Q: The target is 8-oxo-dGTP diphosphatase from Maritalea.

Target sequence: MSNSVNVVSAALFDGDNVLLVQRKHPPFQHYWSLPGGHMQPDESAKDAIQREILEETGLSVSQFHEVQQHASAGYTLQVFVAHADIAKAQALDDAAAVQIASLHDVPDLTYTPDLWTIIRAAHQRLTEL

Starting binder: HMTEKEKEELVIKLNDETYEKIVEMLKNSGGFSKSEKVEKQEAIHEQFKKRVKELLLEEFAIP

In silico complex, binder last:
């Protein structure tokens, strides 16, 4: 219950380019992060990430792979990775903006804590499939 | 004794201050490599995490 996954996010790649969303609301307002959100009751983590990606970016993505879990106060996050046609992404719902960033350019952004470590792990996971 | 709402507001304020520190660091980072930028941003993130932990511990330890 308290240790179960209740938040999901995904690193969506096209090659070395990853899709980022700019957070619209606190906490971490204005930071760049991965698209994602809270799971609904009785929703699997894979169904949740598919729904959240569609709602936030307009992308329909279905082949997610698990990367890692990250626990914080009150939340357990499951991170996923997938290949996607990220050029079609839109900033919808709670995202203030989207951008496609090369891995080399992510260090130039103001991003949420742990994002860089997560993105590297996700990219490695995807290349090893 | 802080309410949960007051704790959330304090964390948001600390996060906003942290954001400004990162923006300022990047603004002044013309001589930094990509790895140096990552290292400095991560150090600022760790300061934020430490401050949040200290504030929560201080509240719970009030005599």

A: All structures and binding changes here are computed predictions, not measurements.

Q: In the binder's first helix, N15 hydrogen-bonds to and packs against the target's F28 and Y31, while I22 rests on Y31 and T110. Is N15S+I22V predicted to mature affinity?

A: No, predicted affinity erodes sharply, and no reliable bound pose emerges. Both side chains shrink, which may loosen the fit around Y31, but neither substitution can be blamed individually.

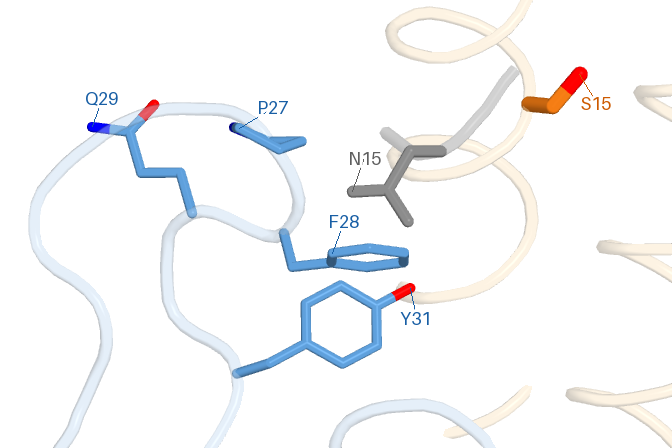
N15S on the earlier design's pose near target F28 and Y31, with the old side chain gray, the new one orange and target residues blue. These views use one predicted model apiece and draw its polar contacts as dashes; some don't hold up in repeat predictions, and the text doesn't count them.

Q: H45, in the binder's second helix, hydrogen-bonds to the target's Y111 backbone and packs on Y111 and P113. Is H45N modelled as better, worse or the same?

A: Worse. Asparagine turns to the target's F28 and Y31, hydrogen-bonding to the latter, and binder K34 loses its salt bridge to target D108. The shorter amide probably cannot replace histidine's ring against Y111.

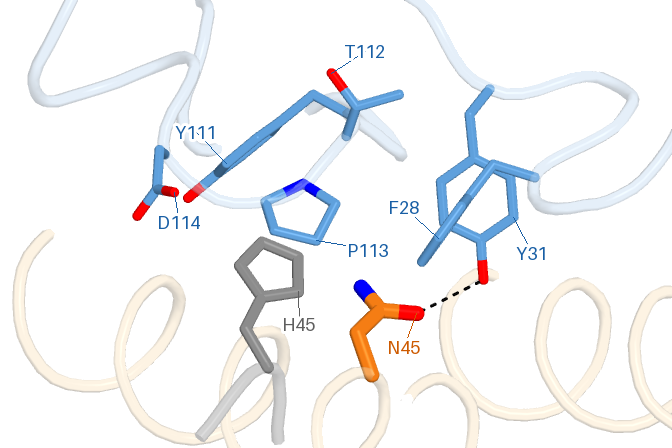
H45N with target F28, Y31, Y111 and P113.

Q: Binder Q41, a turn away, hydrogen-bonds to the backbone of target L109 and Y111 and packs on Y111. Is Q41Y expected to harm or help the complex?

A: It is predicted to be very harmful, leaving no dependable pose. Tyrosine is probably too bulky to sit this close to the target's backbone.

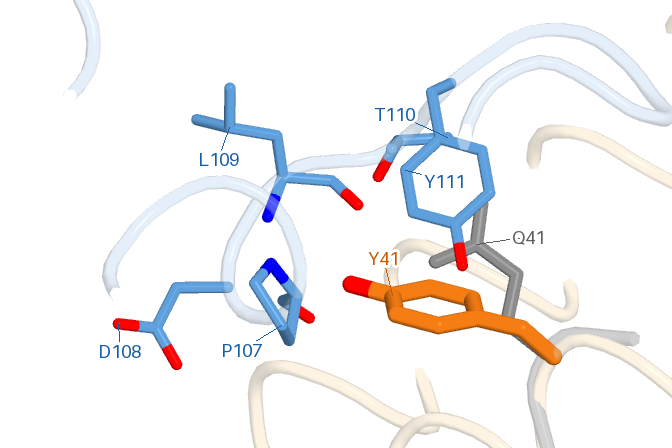
Q41Y on the earlier design's pose, beside target L109 and Y111.

Q: H1 and T3, at the binder's N-terminus, make no lasting target contact. Would H1N+T3S count as affinity-maturing?

A: Yes, predicted affinity improves, and this becomes the working design. The new residues also stay off the target, so contacts explain neither the gain nor which substitution matters.

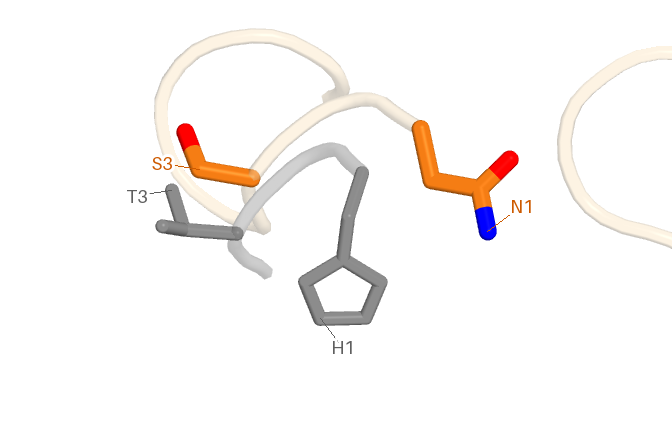
H1N+T3S, with no target residue close enough to draw.

Q: F60, in the binder's C-terminal loop, has no steady partner on the target. How does F60Y compare with the working design?

A: Predicted binding is about the same. Tyrosine packs on target F28, while binder E59 and I62 reach target S72 and P113, but these contacts seem to add little. The variant is set aside.

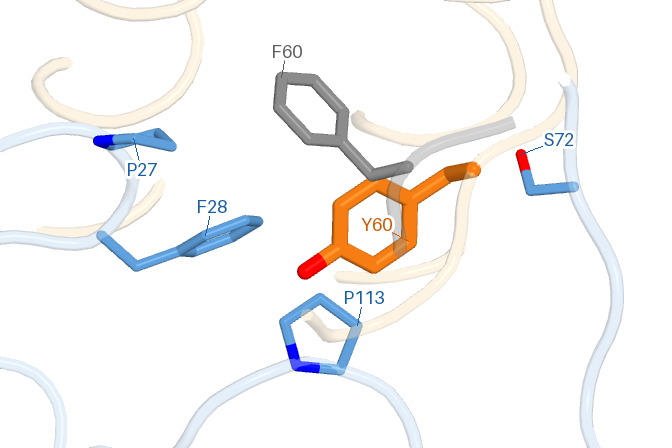
F60Y with target P27, F28, S72 and P113.

Q: Binder L26, in the first helix, lies against target D108, and F60 still lacks a steady contact. Is L26M+F60Y harmful or helpful?

A: Neither; the prediction is roughly neutral, so neither is kept. Methionine preserves the D108 contact, as a similar-sized hydrophobic residue might. Y60 packs on target F28 and P113, and its backbone hydrogen-bonds to H70, without evident benefit.

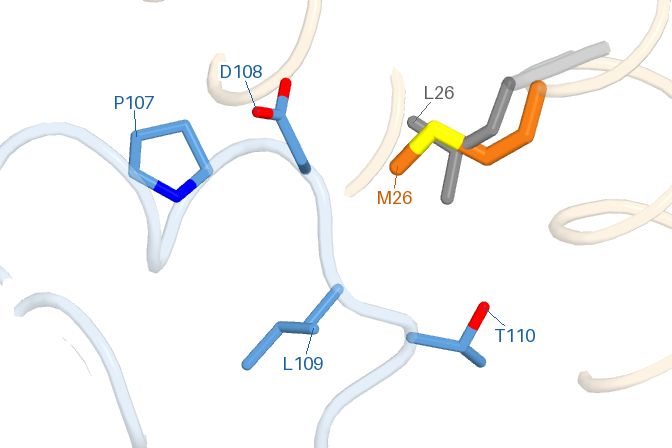
L26M with target P107, D108, L109 and T110.

Q: L56, in the binder's C-terminal loop, makes no sustained target contact. Does L56N mature affinity?

A: Yes, in the prediction, and it joins the working design. N56 stays clear too, but binder I62 and P63 now pack on target Y75. Asparagine may favor a loop shape that brings the tail onto the target.

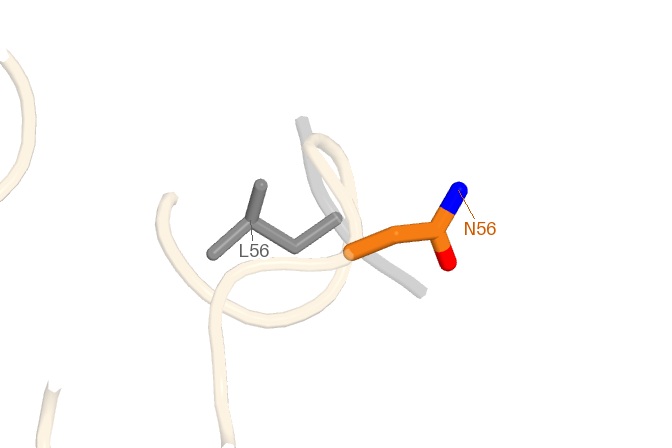
L56N, with no target residue near enough to show.

Q: Binder Y19, in the first helix, packs on target H30, Y31 and T110, its backbone hydrogen-bonding to Y31. H45 holds target Y111 and P113. Is Y19H+H45N better, worse or the same?

A: Modelled binding is worse. H19 retains only the Y31 contacts, and N45 touches only P113. Reduced packing is a plausible cause, though H45N already hurts alone, so the share due to Y19H is unclear.

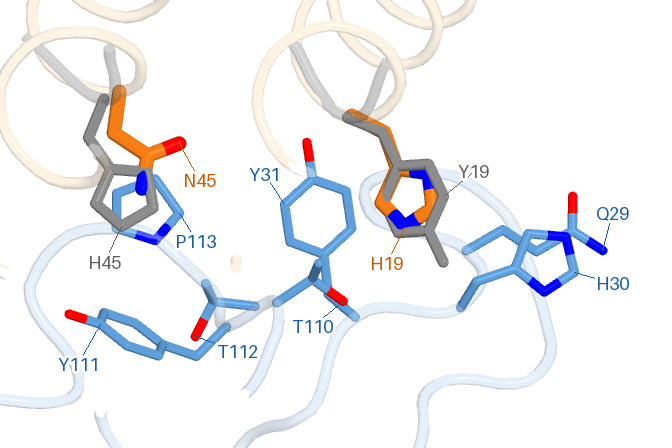
Y19H+H45N with target H30, Y31, T110, Y111 and P113.

Q: Binder I22 sits against target Y31 and T110. Does I22F harm or help?

A: It is predicted to do great harm. Phenylalanine touches the same residues, but binder Q41 trades its hydrogen bond to target Y111 for one to P107, and the tail leaves Y75. The larger ring may push neighboring parts of the interface out of place.

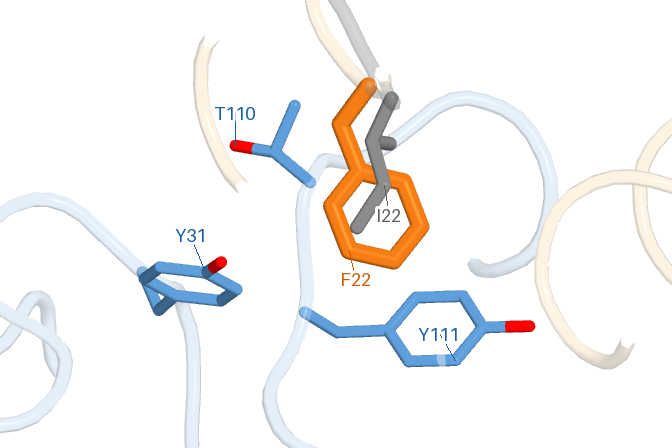
I22F with target Y31, T110 and Y111.

Q: With L56N in place, binder F60 grazes target P27. Would F60Y now mature affinity?

A: No, computed affinity stays flat, and phenylalanine remains. Tyrosine also just brushes P27, so its hydroxyl apparently finds nothing useful.

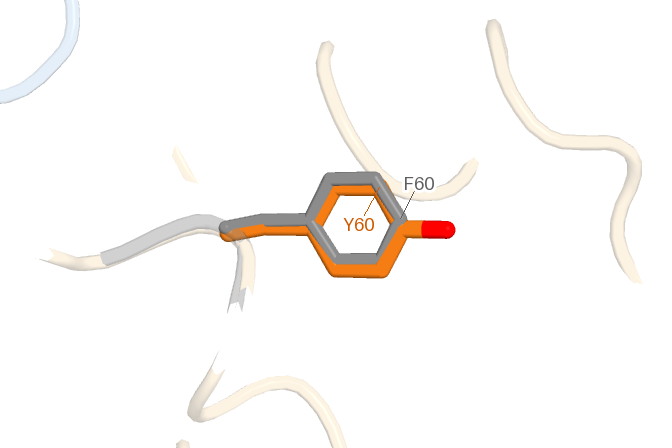
F60Y, with no target residue within drawing range.

Q: Binder Q41 still hydrogen-bonds to the target backbone at L109 and Y111 and packs on Y111. Where does Q41H stand against the working design?

A: About level in predicted binding, so glutamine stays. Histidine keeps the L109 bond and packs on P107 and Y111, perhaps offsetting the lost Y111 bond. Smaller than tyrosine, it seems to fit while still donating a hydrogen bond.

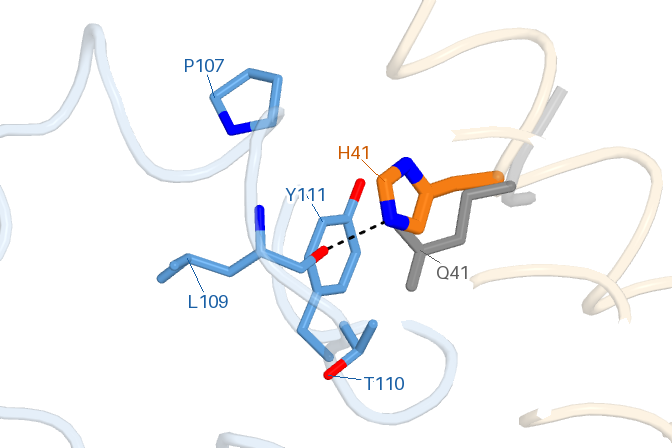
Q41H with target P107, L109 and Y111.

Q: E58, in the binder's tail, hydrogen-bonds to target S72 and packs on A73. Is E58W harmful or helpful?

A: Roughly neutral by prediction, and it is not adopted. Tryptophan keeps the A73 packing without the hydrogen bond, suggesting that this bond is dispensable.

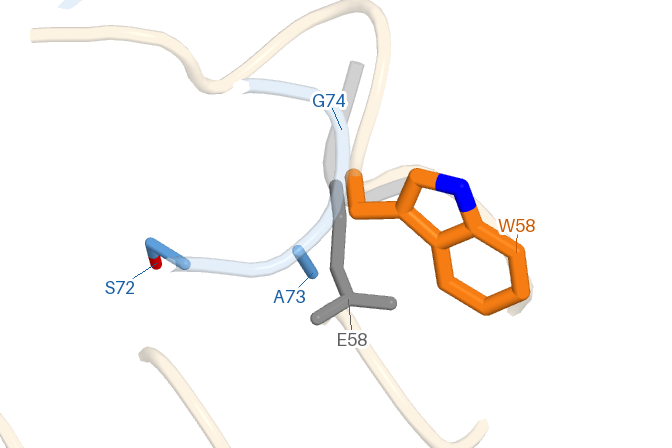
E58W with target S72, A73 and G74.

Q: K49, in the binder's second helix, forms a salt bridge with target D114. Is K49R an affinity-maturing change?

A: No, expected affinity barely moves, and lysine is retained. Arginine makes the same bridge, so either positive side chain seems to serve.

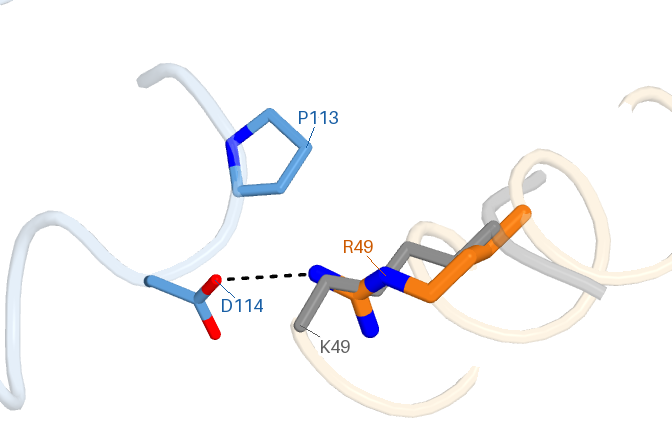
K49R with target P113 and D114.

Q: Binder L26 now only skims the target from P107 to T110. Is L26I better, worse or the same?

A: Much the same in the model, so leucine stays. Isoleucine packs on T110, but this peripheral position appears indifferent among similar hydrophobic residues.

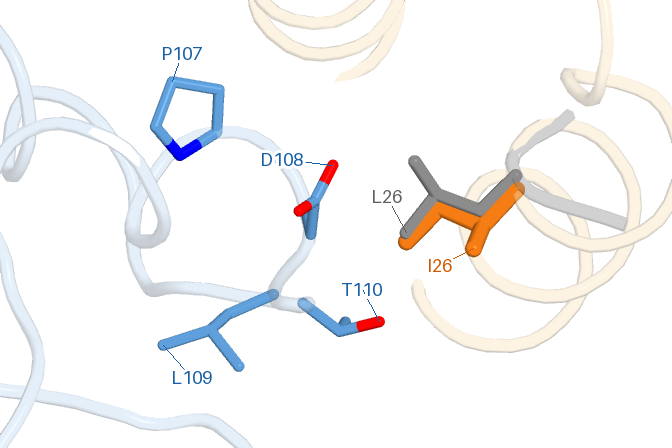
L26I with target P107, D108, L109 and T110.

Q: P63, the binder's last residue, rests on target Y75. Does P63E harm or help the complex?

A: Neither, as predicted, and it is dropped. Glutamate packs on target F28 and T112 and hydrogen-bonds to S33 and T112. The cost of taking a charge out of water may cancel those gains.

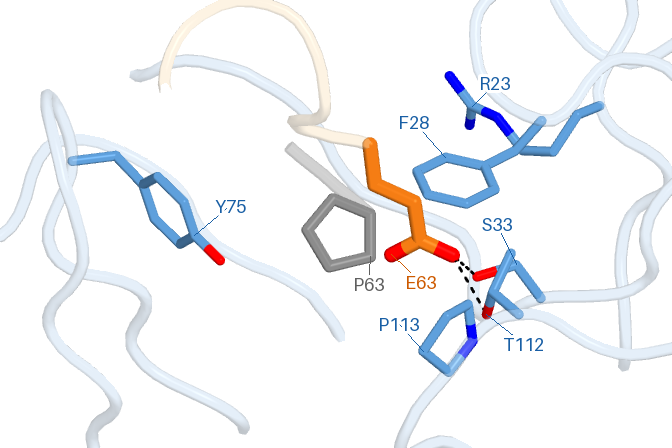
P63E with target F28, S33, Y75 and T112.

Q: Binder N15 currently packs on target F28 and Y31 and hydrogen-bonds to Y31. Would N15A mature affinity?

A: Yes, predicted affinity rises, and the substitution is kept. Alanine packs on F28, and its backbone hydrogen-bonds to Y31. Binder V11 gains target P27, E59 forms a backbone bond with A73, and P63 moves from Y75 to T112. A small, helix-favoring residue may let the helix settle closer. So the loss with N15S+I22V probably reflects serine or valine rather than a need for asparagine.

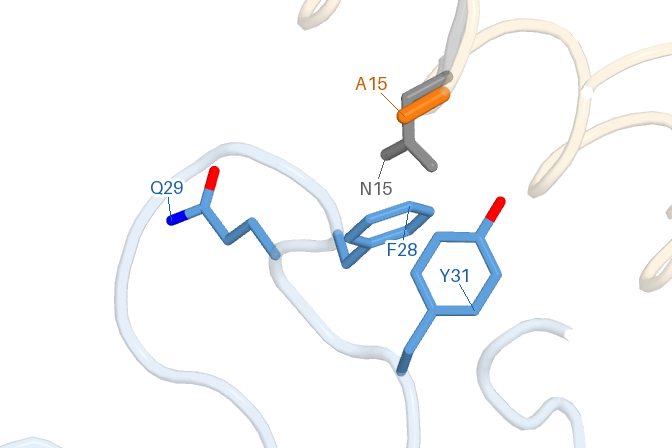
N15A with target F28, Q29 and Y31.

Q: Which design is best overall?

A: The one carrying H1N+T3S+N15A+L56N, predicted to bind far better than the start, with a confidently modelled interface.

Its sequence: NMSEKEKEELVIKLADETYEKIVEMLKNSGGFSKSEKVEKQEAIHEQFKKRVKELNLEEFAIP

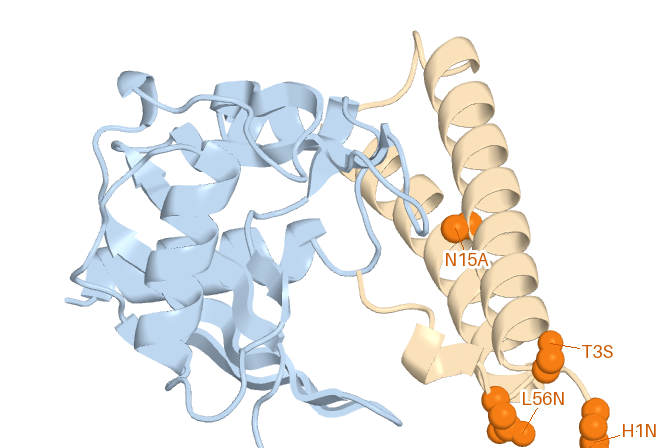
The final complex, with the target pale blue, the binder pale orange and side chains that differ from the start as orange spheres.

Q: What does this target want from a binder?

A: The predictions favor a close fit to two stretches of the target, P26 to Y31 and H104 to W116. In the binder's first helix, that means hydrophobic V11 and I12 at the target's P26 and P27, a small alanine at 15 against F28, tyrosine at 19 across H30, Y31 and T110, and isoleucine at 22.

In the second helix, they favor glutamine or histidine at 41 to bond to the target's backbone, and histidine at 45 against Y111 and P113. Binder V38 and F48 add hydrophobic packing, while positive residues at 34, 37 and 49 meet target D105, D108 and D114, though of these positions only 49 is varied.

Away from the contacts, the predictions favor asparagine at 56 and the H1N+T3S pair. Binder positions 26, 58, 60 and 63 tolerate the substitutions tried, but new contacts there bring no predicted gain. The changes to avoid are phenylalanine at 22, tyrosine at 41, asparagine at 45 and the N15S+I22V combination.